The target was the DNA repair protein RadC, from metagenomes, possibly a single domain of it: MEHEVFAVLFLDSQLQLIEYQEMFRGTLASAAVPPREVVKEALKLNAGAIIMAHNHPSGTAEPSSSDCNLTTQIKDALGLIDVRVLDHIVVAGDRTTSFVERGLL

The starting design was an 88-residue minibinder: DEELLKRLEKIEEELEALGPMGDEFKYKVDFDISDPRDRRNIRGTLMIFRIRLNRRRRFAEKNGKEEVIKKVDELFEMVREIRRELRQ

Predicted complex (target, then binder):
Amino acid sequence: MEHEVFAVLFLDSQLQLIEYQEMFRGTLASAAVPPREVVKEALKLNAGAIIMAHNHPSGTAEPSSSDCNLTTQIKDALGLIDVRVLDHIVVAGDRTTSFVERGLL
Amino acid sequence: DEELLKRLEKIEEELEALGPMGDEFKYKVDFDISDPRDRRNIRGTLMIFRIRLNRRRRFAEKNGKEEVIKKVDELFEMVREIRRELRQ
């Protein structure tokens, strides 16, 4: 059974990787990603920036409207504590799609 | 182990040789495998490599840079091999 996995790369202010975490697992339609949990981890790790990544088990790397809404929520929440969201990467197999490259971030 | 670290360092060197693309994320490649935090971060480093490789592949495809595409695909295979070994 395929699950959507949401992962975060927590980076310091010099953009060096502090920690990689797979934070949430769920079914495709019902995955919930609570922005406050990302905020809590960013503060705990003293992160200056993050990159978010999640997979689409269906094999398409196209960002969904749900992906966009989630990105905005997390970006807004982290912006209040001066943590940058550098990109959101949608992963399908070996392929990735970057929100930044698509003009979505 | 030391062989894994050399493989990660090789991928980094080859990515650096392909040139900058505004994705100069710094990451740790001199992992201490006995450190649980470093073991988790190998997966993060591999994700960074995949992001950087995909970006270079898209640019090379758009610009007809066949030698770059070939090199990127070789590096993807190296990343895939490491990912398979970590799942065991």

Structures and outcomes alike were computed, with nothing measured in an assay.

The site lay across the target's strands, where L9, A53, I89 and V91 made a hydrophobic floor. The binder laid its second helix on that floor through M47, I48 and I51. At one end, binder N41 hydrogen-bonded to the backbone of target I18 and Y20. At the other, binder R50, N54 and R58 bonded to the target backbone from G93 to T96, and binder R55 and R58 paired with target E101. From the third helix, R80 reached target D94.

The first variant, F25Y with M47L, was predicted to be beneficial. In a binder loop, F25 had only grazed target I51, whereas the tyrosine rested against both I51 and L86. On the helix, methionine had lain on target A53 and V91, and leucine settled on L9 instead. Binder R37 also gained a salt bridge to target E19. Either swap could have improved the hydrophobic fit, and both were carried into the parent, the best design so far.

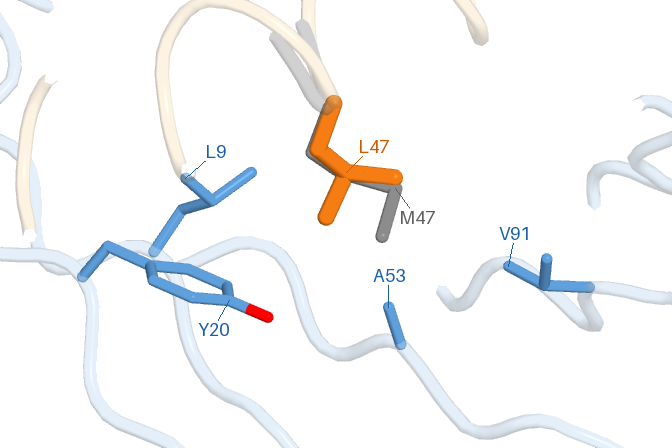
M47L with target L9, Y20, A53 and V91, showing the old side chain in gray, the new one in orange and the target's residues in blue. Here and below, any dashes link polar atoms that lie close in one sampled model; some don't hold up in repeat predictions, and the text doesn't count them.

The binder with R55Y and Q88Y was a weaker predicted hit than the parent. Tyrosine at 55 still leaned on target E101 but had no charge to sustain the salt bridge. Binder Y88 brushed target Y20 and E22, where glutamine had made no lasting contact, and the binder loop lost contacts through Y25 and K26. Neither swap was kept.

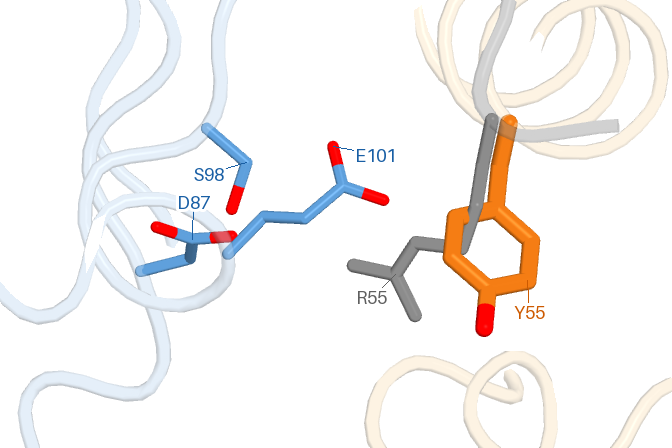
R55Y beside target D87, S98 and E101.

Against the target, the R40H and N41S variant performed worse than the parent in the prediction. Histidine traded a salt bridge with target E19 for contact with Y20. Asparagine had bonded to the backbone of target I18 and Y20, while serine, presumably too short for that job, only skimmed L17. The binder shifted on the site, and the parent stood.

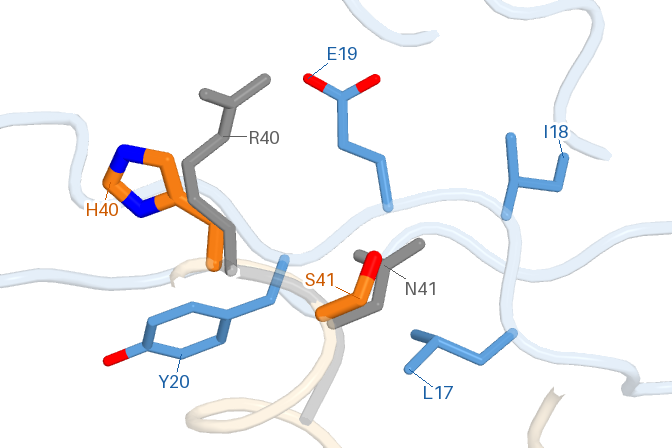
R40H and N41S along target L17, I18, E19 and Y20.

For R40Q with I48L, the computed verdict was favorable. Glutamine gave up the salt bridge to target E19, so that pairing was evidently dispensable, and leucine sat on target L9 as isoleucine had. Binder Y25 gained contact with target L11, while binder N41 lost its bond to target I18. Better seating on the floor is plausible, though the contacts did not single out a cause. This became the parent.

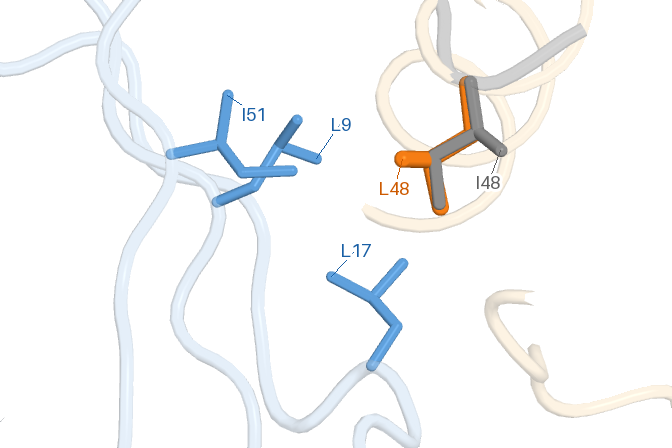
I48L among target L9, L17 and I51.

With I51M and N54L, the binder was modelled as a weaker hit than the parent. Methionine kept contact with target I89 and also reached the target's own I51. Asparagine at 54 had hydrogen-bonded to target T96 and the D94 backbone, which a leucine side chain cannot do. Losing those bonds may have outweighed the added packing, and the pair was dropped.

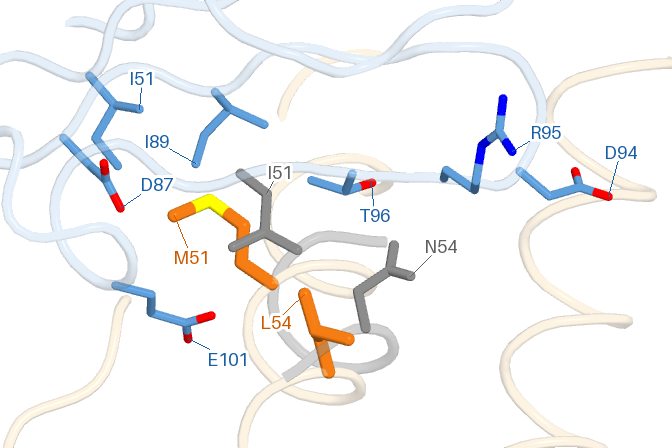
Binder swaps I51M and N54L with target I51, I89, D94, R95 and T96.

The K26S and R58K variant was predicted to perform worse than the parent. Binder K26 had paired its backbone with those of target L15 and L17 while lying against Q16, and serine barely met that stretch. Lysine at 58 preserved the salt bridge to target E101 but lost the bond to the T96 backbone. Arginine's broad guanidinium group can serve both kinds of partner more readily than a single amine can.

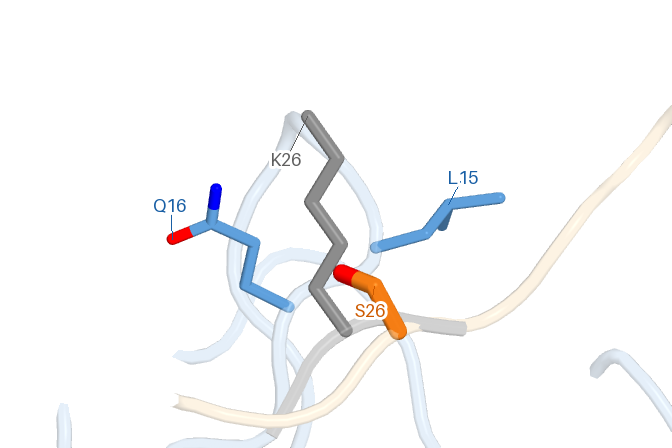
K26S next to target L15 and Q16.

Q40S with R58T came out as detrimental in the calculation. Serine found a hydrogen bond to the backbone of target Y20, which glutamine had only brushed. Threonine, however, held neither target T96 nor E101, and binder N54 let go of target D94 and R95. The new bond apparently could not pay for the losses at the far end.

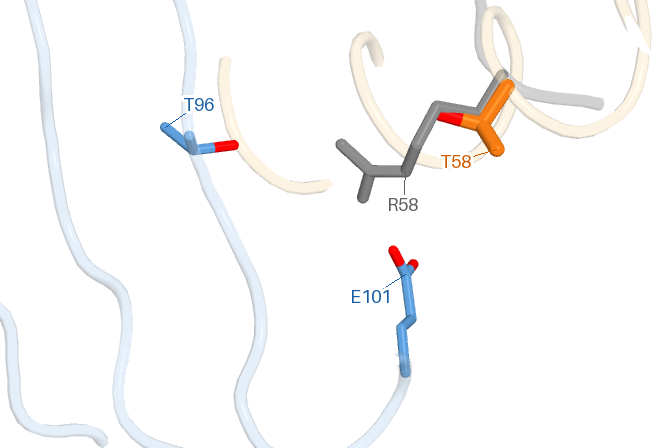
R58T with target T96 and E101.

The binder carrying Y25F and K26F was a weaker predicted hit than the parent. Phenylalanine at 25 kept target I51 but lost L11. At 26, the backbone pairing with target L15 and L17 disappeared, along with the contact on Q16. A side chain can influence where its backbone lies, which may explain how a swap removed main-chain bonds.

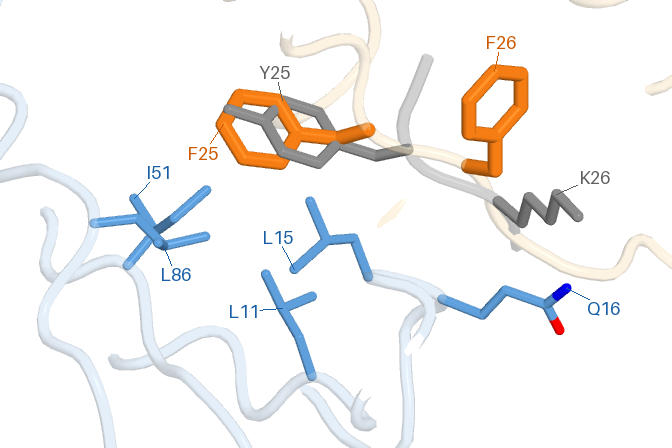
Y25F and K26F near target L11, L15, Q16, I51 and L86.

The Q40H and R58H variant performed far worse than the parent in the model. H40 lay against target Y20, but H58, shorter than arginine and mostly neutral, lost target T96 and E101. The binder moved, bringing its Y27 onto target L86 and D87 while its Y25 came off target L11 and I51. The earlier H40 variant had shifted too, although each carried a second swap that could have been responsible.

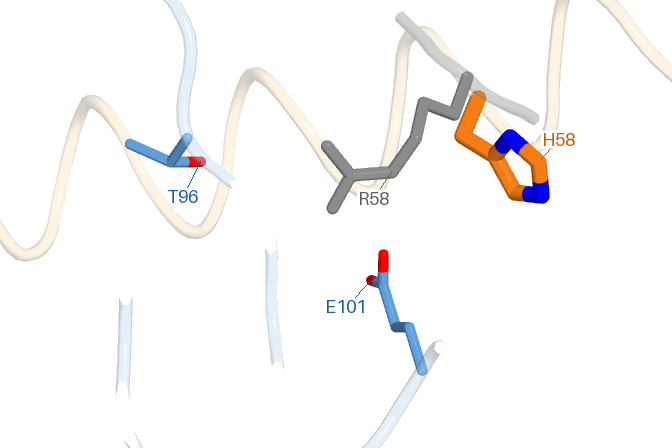
R58H with target T96 and E101.

The computed verdict on K26I with R58Y was unfavorable. Isoleucine only grazed target L15, without lysine's backbone pairing, and tyrosine replaced neither of arginine's links to target T96 and E101. Both the loop and the helix thus lost an attachment, and their shares of the cost could not be separated.

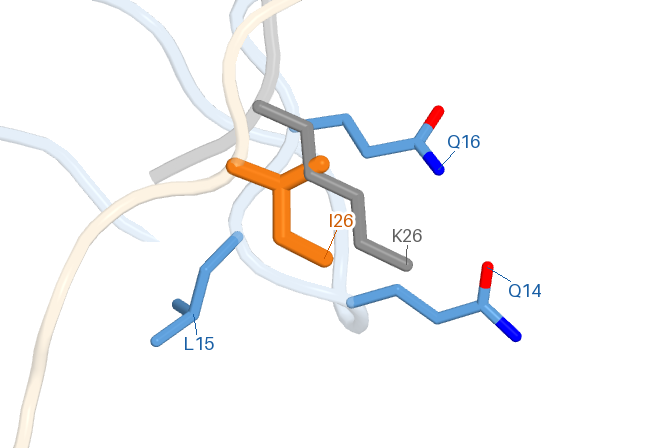
K26I beside target Q14, L15 and Q16.

With G44Y and T45W, the binder was predicted to be a far weaker hit than the parent. Glycine had sat just over target L9, L17 and Y20, with threonine near L17. The variant could not be placed reliably, so there were no new contacts to read. My inference is that the large rings left the helix no room to lie down.

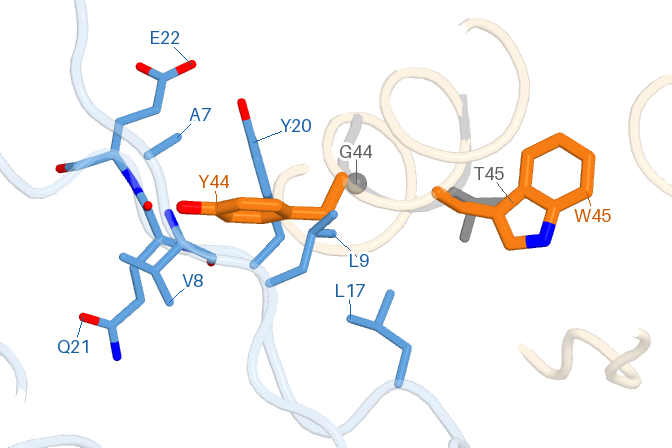
G44Y and T45W laid onto the parent's pose, with target L9, L17, Y20 and their neighbors.

The N54Q and R58P variant fared worse than the parent in the prediction. Glutamine still bonded to target T96, now to its backbone as well, but gave up D94 and R95. Proline lost arginine's hold on target T96 and E101 and, lacking a backbone NH, may also have disturbed the helix.

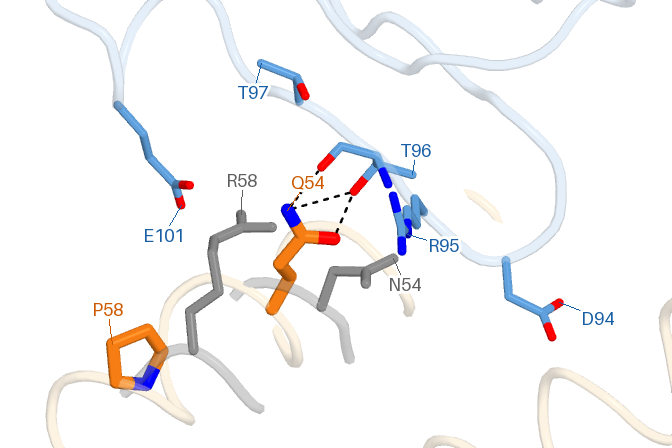
N54Q and R58P with target D94, R95, T96, T97 and E101.

K28E with R55M was computed to be strongly detrimental. The contacts at these positions explained little: lysine had made no lasting contact, arginine had only grazed target E101 in this parent, and both replacements touched the target lightly. Elsewhere, binder Y25 lost target L11, and binder K26 lost target L15 and Q16. Making the binder more negative near an acidic surface may have contributed.

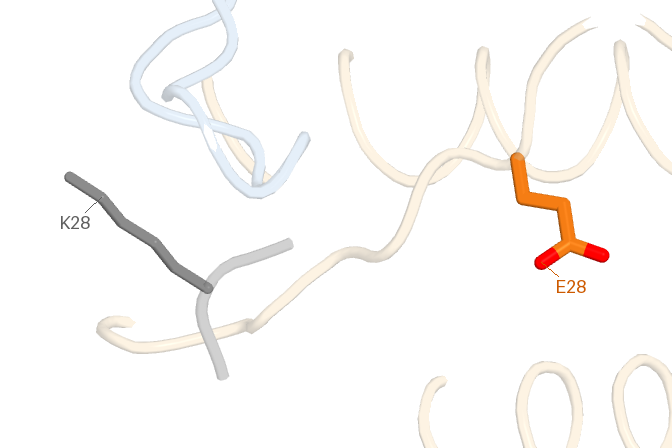
K28E with the old binder laid onto the new pose, and no target residue near enough to draw.

The binder with R43Q and R80E was a far weaker predicted hit than the parent. Glutamine lay on target Y20 just as arginine had. Glutamate at 80 lost the salt bridge to target D94 and would be expected to repel it. Binder N54 and R58 also lost their bonds to the nearby target backbone, which suggests a cost from the charge reversal, although it was never tested alone.

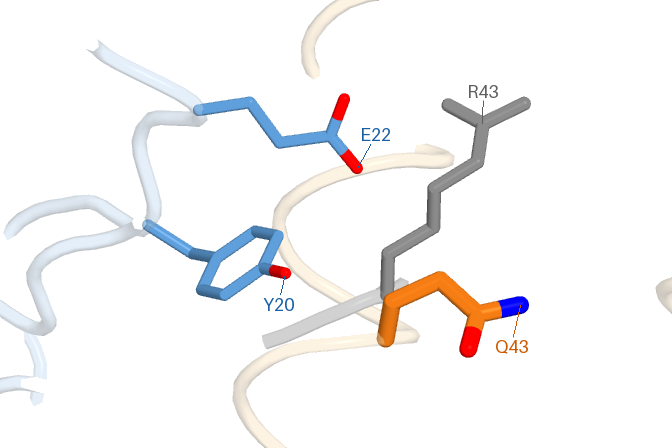
R43Q beside target Y20 and E22.

The G44A and R55N variant performed far worse than the parent in the model. Both original residues had touched the target only lightly, glycine over the floor and arginine at target E101, yet no reliable placement emerged. Even a methyl group may be too much at 44, though a cost from losing R55 could not be excluded.

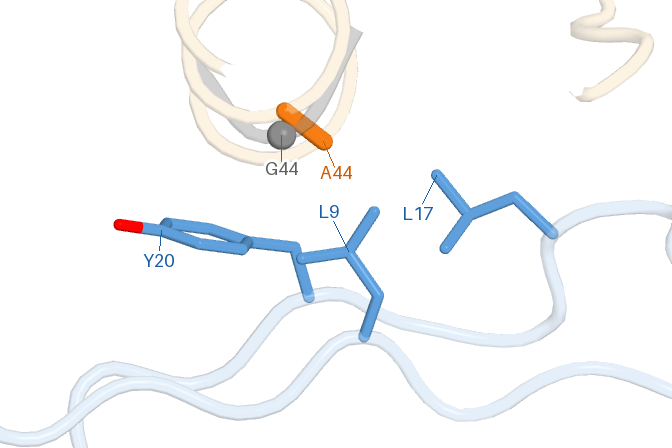
G44A with target L9, L17 and Y20.

For E24R with F76L, the predicted verdict was beneficial. In the loop, arginine brushed target L15, where glutamate had made no lasting contact. On the third helix, leucine touched target D94 more lightly than phenylalanine had. Binder N41 regained its bond to the target I18 backbone, binder L47 reached target Y20, and a hydrogen bond to target T96 passed from binder N54 to R58. The gain may have come from this resettling or from the more positive charge, since the direct contacts hardly explained it. Both swaps were kept.

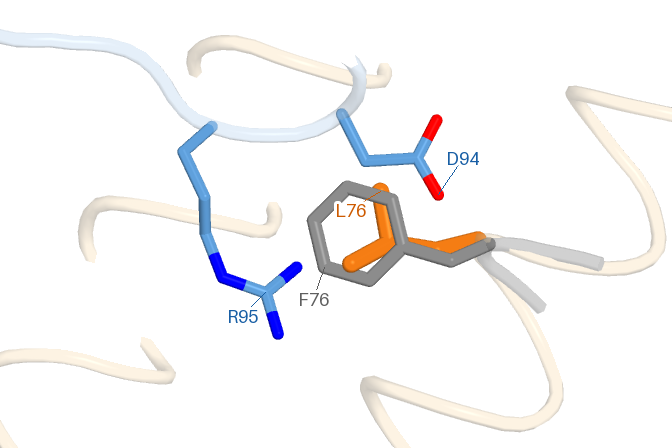
F76L next to target D94 and R95.

That variant was the best overall, with a confidently modelled interface and a predicted standing far above the start. It carried E24R, F25Y, R40Q, M47L, I48L and F76L: DEELLKRLEKIEEELEALGPMGDRYKYKVDFDISDPRDRQNIRGTLLLFRIRLNRRRRFAEKNGKEEVIKKVDELLEMVREIRRELRQ

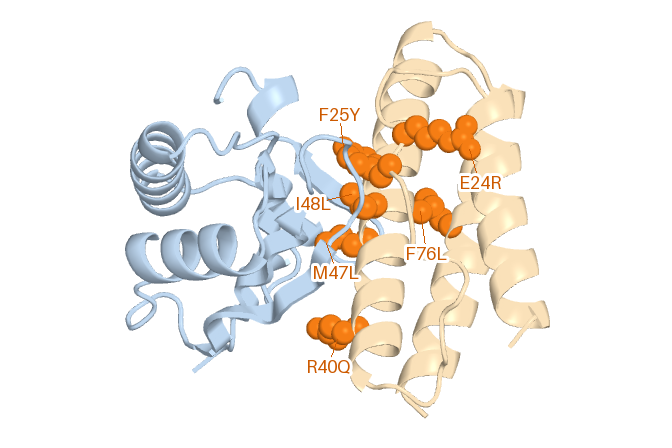
The whole final complex, with the target in pale blue, the binder in pale orange and the side chains that differ from the start as orange spheres.

The predictions favored a helix lying close on this target's hydrophobic floor, with aliphatic side chains at binder positions 47, 48 and 51 to cover target L9 and I89, and glycine at 44. Beside the helix they favored a loop with Y25 on target L11 and I51, and K26 paired with the backbone of target L15 and L17.

Around that core, the preferred binder residues were polar: N41 for the target I18 backbone, N54 for target D94 through T96, R50 for the target G93 backbone, R58 for target T96 and E101 together, and R80 for target D94. Binder Q40 and R43 covered target Y20.

The swaps came in pairs, so each single-position preference remains an inference. With that caution, the predictions argued against adding bulk at binder position 44, replacing K26, R55 or R58, giving up the asparagines at 41 and 54, or introducing acidic side chains at 28 and 80.